Side-chain replacements in a minibinder for ribonuclease VapC

The target is the bacterial ribonuclease VapC: MIIDTSAVAAILLDEPDMARFAELIAGADCRLMSTAAVPELTMVIEARLGAQGVEDVDRFIEEAAITLIPFDAVQLAMAREAWRRFGKGRRHPAKLNFGDCIAYALSKTSGLPLLFKGDDFARTDVIPA

The starting binder has 74 residues: NNRPLNPAERAEVERQLRRLRAVIRQLLLRYLDLLKQRDASGGPRGAEVDRQKATVERQLKENFSAQAAALARL

Backbone model:
């Protein structure tokens, strides 16, 4: 599965649905996250939990067996297409932001389902985990 | 290694993967609880939480390694 920053943030911020995300991660055949998504996750967690939270991001990625996939030119092309079709400010209901386009691109180029929180990805053609 | 599993062998590997999923789920939930406890703790309590974290980290590595090995057999 591809893991969006929203799912990891739900886990580390102890949101009500964190146990569901942890269960889905445990049952996955593989757990992938874009290298380009990790800065966004770091910024979100640091804003809420400070430097201690950033250490928890690093520990969770390691201990949950999440493999970091380099952001490449094939993913770049897909992320630009995702912005064109689903980007915030388009007439499409999905309203994807910058980080969403990165997670979308890895899911589409890998053919793997995406783990996410919220409704915006559900309004796209990604396969939900 | 280089031959397909027969149906009985495949069924055994799939049962092993279900067992591993249940254990990994419990370990991940435990680990997340320890992270929360550590963020709220210091001194001797923090040191105890760190020892428990290290135990769960070792168990997570072992069980994820077993999962990867089982998946490779399929």

All structures and binding effects described here are computed, and it would take experiments to confirm them.

Does binding to the target get worse or better with F64D? Prediction: far worse. Phe64, on the binder's second helix, rests against the target's Arg31, Ala64 and Ala65, and with aspartate there the binder cannot be placed reliably. A short, charged side chain is probably a poor cover for two alanines.

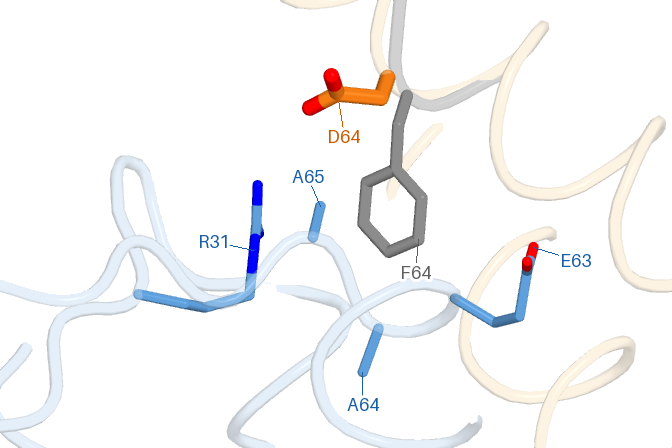
F64D laid onto the earlier pose, with the old side chain gray, the new one orange, and target Arg31, Glu63, Ala64 and Ala65 blue. Each close-up shows one of several predicted models, with close polar atoms joined by dashes; the discussion ignores those that don't recur across predictions.

Does the L35M mutant show enhanced affinity over the starting design? Prediction: yes, enhanced. Both side chains reach from the first helix to the target's Asp56, so that contact does not explain the gain, though flexible methionine may fit more easily. Elsewhere, binder Arg21 gains a hydrogen bond to the backbone of target Gly27 and a salt bridge to target Asp29. This mutant becomes the working design.

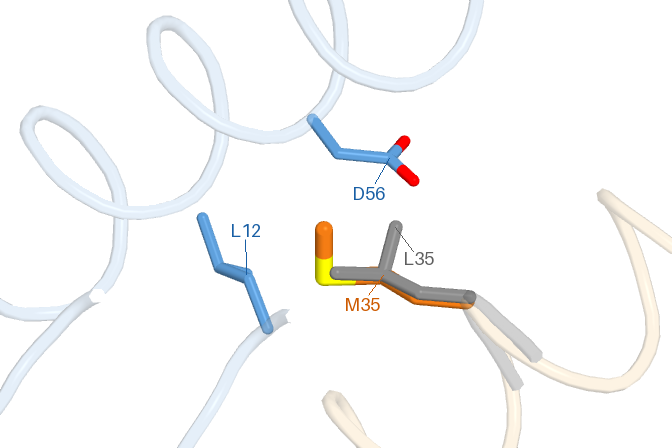
L35M beside target Leu12 and Asp56.

Would Y31Q compromise the binder's hold on the target? Prediction: yes, severely. Tyr31, on the first helix, lies against target Glu63, and the glutamine mutant has no dependable bound arrangement. The broad ring may supply packing that an amide cannot.

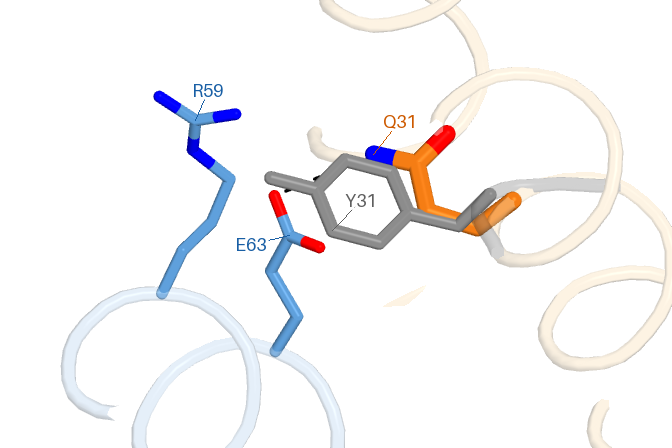
Y31Q with target Arg59 and Glu63.

Does Y31T hurt or help binding? Prediction: it hurts. Threonine trades the ring's packing for a hydrogen bond to target Glu63, and binder Lys53 comes near the like-charged target Arg59. The new bond apparently does not make up for the ring.

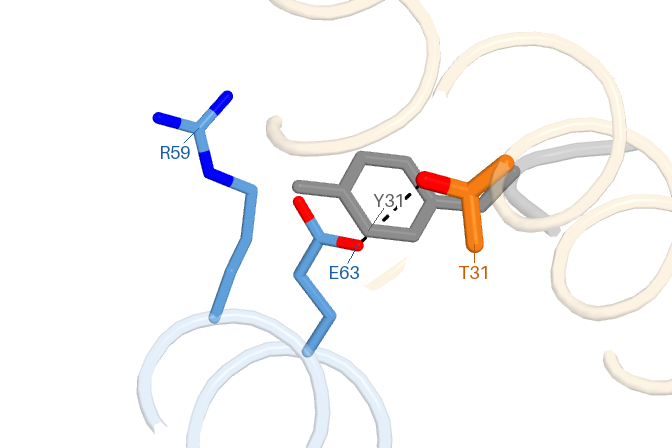
Y31T with target Arg59 and Glu63.

Is binding worse or better with L29F? Prediction: much worse. Leu29, on the first helix, only grazes the target's Ala19 and Ala22, whereas phenylalanine presses against both and against Glu23. Those added contacts do not explain the loss, though the ring may be too bulky here.

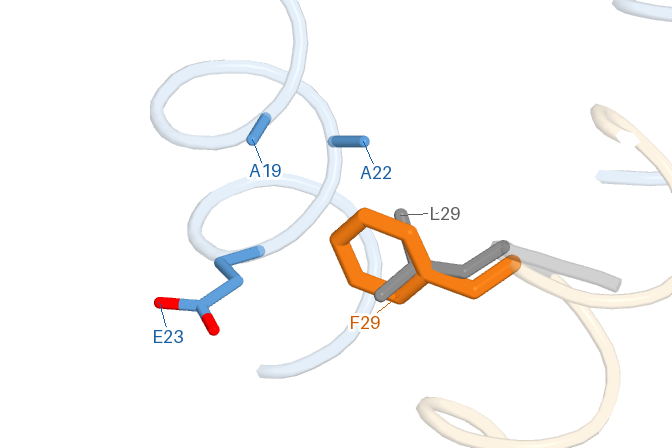
L29F facing target Ala19, Ala22 and Glu23.

Does Q67V enhance affinity over the working design? Prediction: no, it is greatly diminished. From the second helix, Gln67 hydrogen-bonds to the target's Arg31 and the backbone of its Ala28. Valine's side chain can make neither bond, which may be why the mutant finds no convincing place on the target.

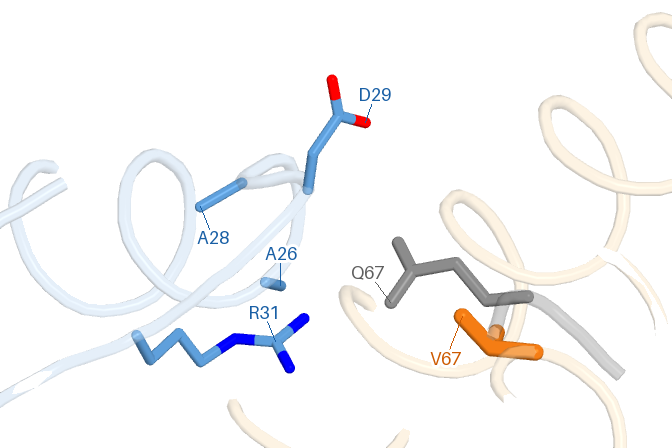
Q67V among target Ala26, Ala28, Asp29 and Arg31.

Would L71D loosen the binder's hold? Prediction: yes, a great deal. At this second-helix position both residues touch target Asp29, but the replacement brings two negative charges together, a likely source of repulsion. Binder Arg21 also loses its bonds to target Gly27 and Asp29.

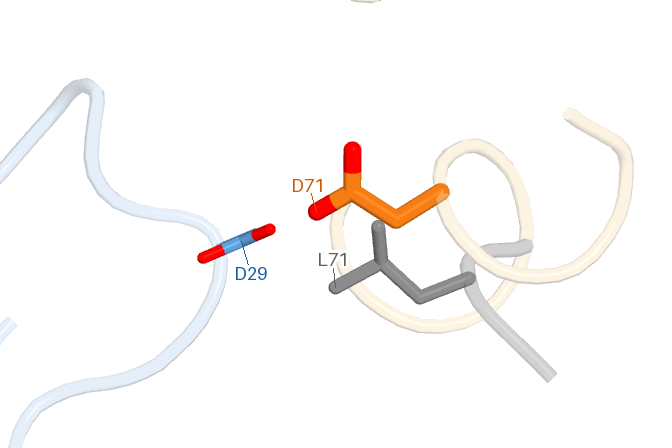
L71D next to target Asp29.

Does Y31K hurt or help? Prediction: it hurts badly. Lysine could in principle pair with target Glu63, where the tyrosine rests, yet no well-defined complex emerges. With glutamine, threonine and lysine all falling short, the aromatic surface seems to matter more than polar pairing.

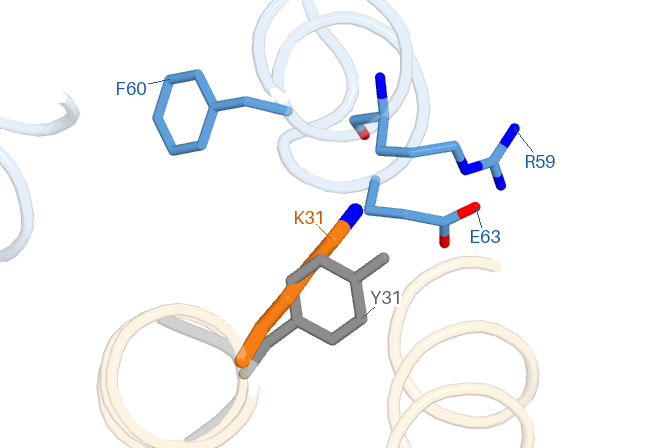
Y31K laid onto the earlier pose, with target Arg59, Phe60 and Glu63.

Does binding get worse or better with L29E + M35L? Prediction: far worse. The binder's placement becomes uncertain. Glutamate puts a charge where leucine skims the target's nonpolar Ala19 and Ala22, while M35L undoes the earlier favorable replacement beside target Asp56. Both could contribute, and their shares cannot be separated.

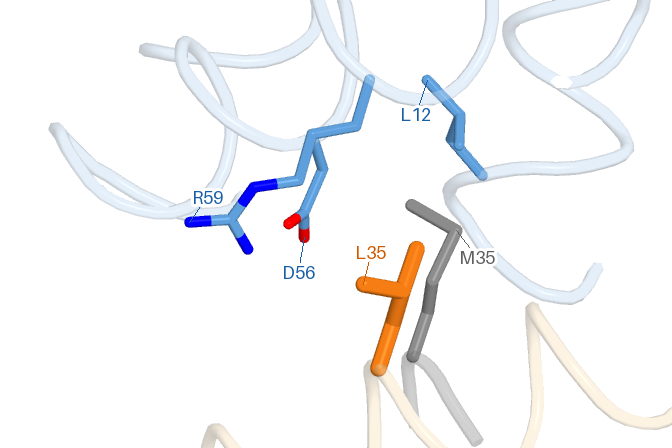
The M35L replacement with target Leu12, Asp56 and Arg59.

Does the I24M mutant have higher affinity than the working design? Prediction: no, much lower. Ile24, on the first helix, sits against target Ala26, and methionine leaves the binding mode unresolved. The compact, branched shape of isoleucine may be what this spot needs.

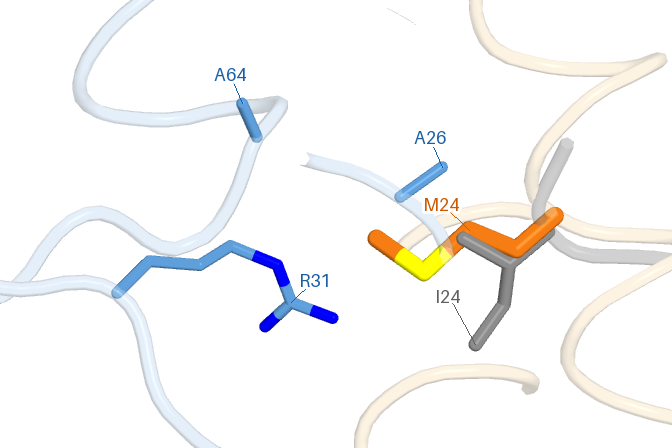
I24M near target Ala26, Arg31 and Ala64.

Would M35R compromise the hold? Prediction: unlikely; it stays about the same. Arginine keeps methionine's contact with target Asp56 and adds a salt bridge to it, while touching target Leu12 and hydrogen-bonding to its backbone. Binder Lys61 also pairs with target Glu62. The cost of drawing charges out of water may cancel these gains, and Met35 stays.

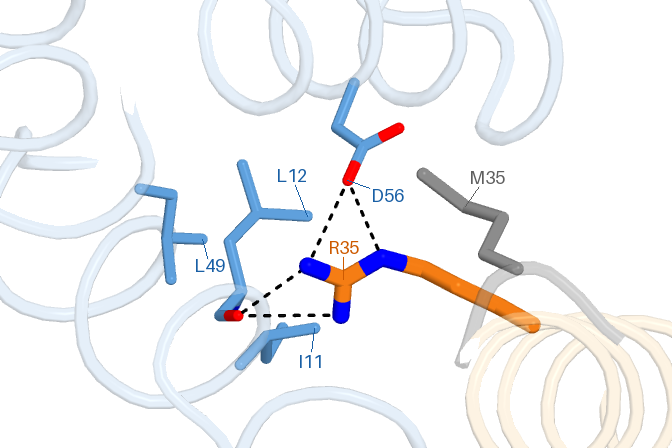
M35R among target Ile11, Leu12, Leu49 and Asp56.

Does D39T hurt or help binding? Prediction: neither. Asp39, on the first helix, lies near the similarly negative target Asp56. Threonine removes that charge but scarcely reaches the target's Gln52 or Asp56, suggesting that relief from repulsion is not enough. The replacement is not kept.

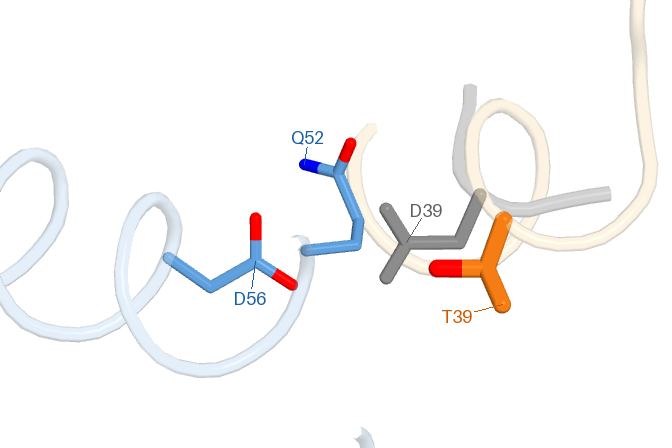
D39T with target Gln52 and Asp56.

Is binding worse or better with R25A? Prediction: better. Alanine gives up this first-helix arginine's salt bridge to target Glu23 but still touches that residue. Binder Leu29 now settles against target Ala19 and Ala22, while binder Arg21 loses its bonds to target Gly27 and Asp29. A small side chain may let the helix sit more snugly, outweighing the lost polar links. R25A joins L35M in the working design.

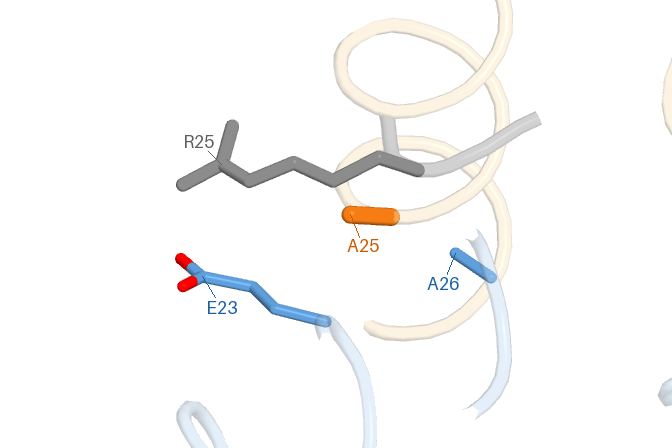
R25A beside target Glu23 and Ala26.

Does K36Y enhance affinity over the working design? Prediction: no, it is comparable. Lys36, on the first helix, forms a salt bridge with target Asp14. Tyrosine instead leans on the target's Asp14 and Met18 and hydrogen-bonds to the backbone of its Ile11. Nearby packing grows, but binder Asp39 lets go of target Gln52. The trade appears even, and Lys36 stays.

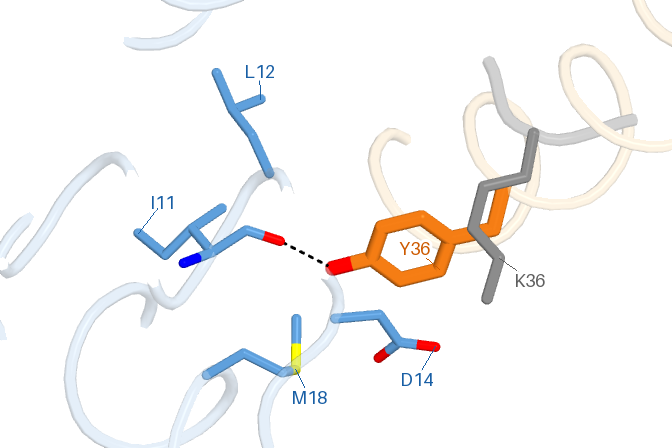
K36Y with target Ile11, Leu12, Asp14 and Met18.

Would L32A + D39R compromise the binder's hold? Prediction: unlikely; the hold probably tightens. Leu32, on the first helix, nestles against the target's Ile11, Met18 and Phe60, whereas alanine only brushes the first two. Arg39 gives up aspartate's hydrogen bond to target Gln52, but lies along the target's Leu49 and Gln52 and forms a salt bridge with its Asp56. Binder Leu28 also gains contact with target Phe60, and binder Leu29 with target Met18. Turning repulsion into attraction is a plausible cause, as is a resettled helix, but neither replacement is tested alone. Both enter the working design.

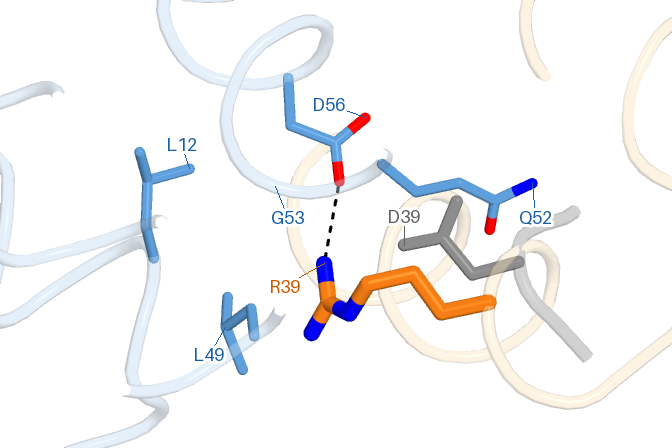
The D39R replacement among target Leu12, Leu49, Gln52, Gly53 and Asp56.

Does L28W hurt or help? Prediction: it hurts greatly. Leu28, on the first helix, fits against the target's Ile25, Phe60 and Ala64. Tryptophan loses target Phe60 and spreads to Ala22 and Ala26. Binder Tyr31 also parts from target Phe60, and binder Leu60 and Lys61 from target Glu63, as though the large ring were prying the surfaces apart.

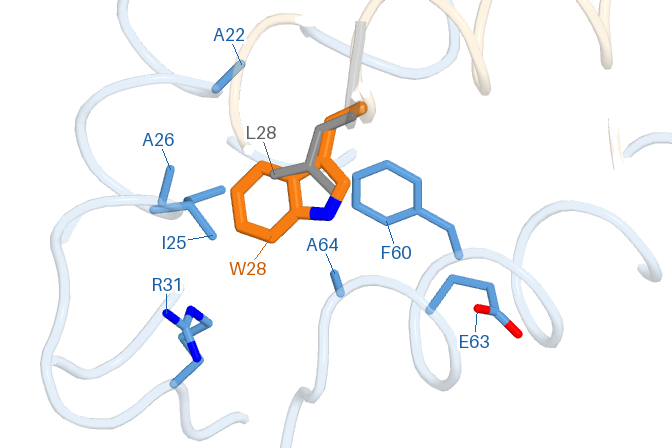
L28W with target residues including Ala22, Ile25, Ala26, Phe60 and Ala64.

Does binding get worse or better with R21A + N63H? Prediction: most likely neither. Arg21, on the first helix, lies across the target's Glu23, Ala26 and Gly27, and alanine keeps only a light touch on the last two. Binder position 63, on the second helix, makes no lasting target contact with either side chain. Arg21 thus seems dispensable, unless the two replacements offset each other. Neither is kept.

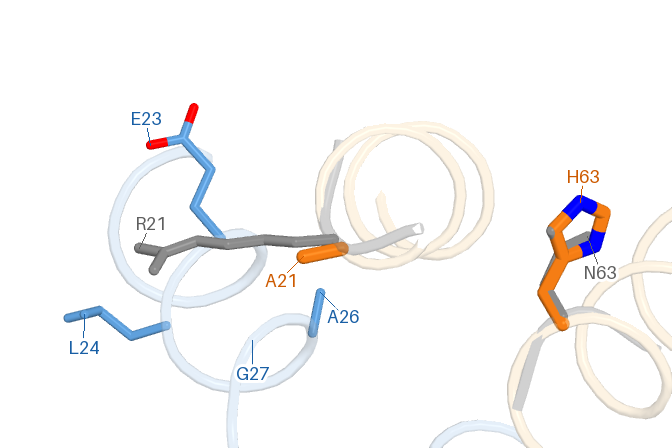
R21A + N63H, with target Glu23, Leu24, Ala26 and Gly27.

The best design overall carries R25A + L32A + L35M + D39R. Its interface is modelled with confidence, and it is predicted to bind far better than the start.

Its sequence is: NNRPLNPAERAEVERQLRRLRAVIAQLLLRYADLMKQRRASGGPRGAEVDRQKATVERQLKENFSAQAAALARL

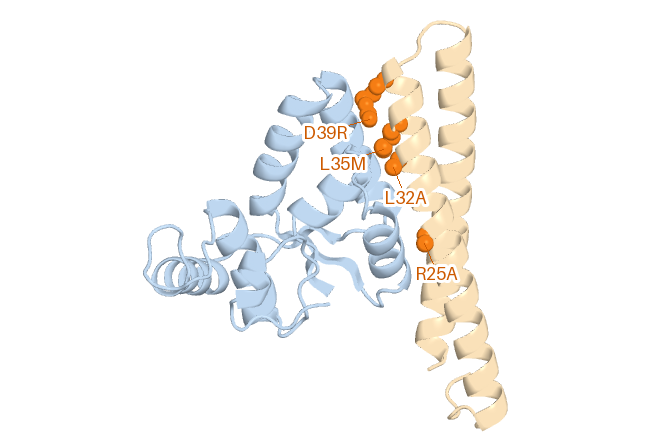
The whole final complex, with the target pale blue, the binder pale orange, and side chains that differ from the start as orange spheres.

What, then, does VapC want from a binder? Along the first helix, the predictions favor medium-sized nonpolar side chains: Ile24 against target Ala26, Leu28 against target Ile25, Phe60 and Ala64, and Leu29 against target Met18, Ala19 and Ala22. They also favor keeping the binder's aromatic Tyr31 and Phe64, its hydrogen-bonding Gln67 and its uncharged Leu71. Near target Asp56, they prefer methionine or arginine to leucine at binder position 35, and they favor Arg39 when it comes with Ala32. A small residue suits binder position 25.

The predictions argue against large rings at binder positions 28 and 29, methionine at 24, and aspartate at 64 or 71. Extra salt bridges and hydrogen bonds do not by themselves promise stronger predicted binding, and on this surface a close fit appears to count for more.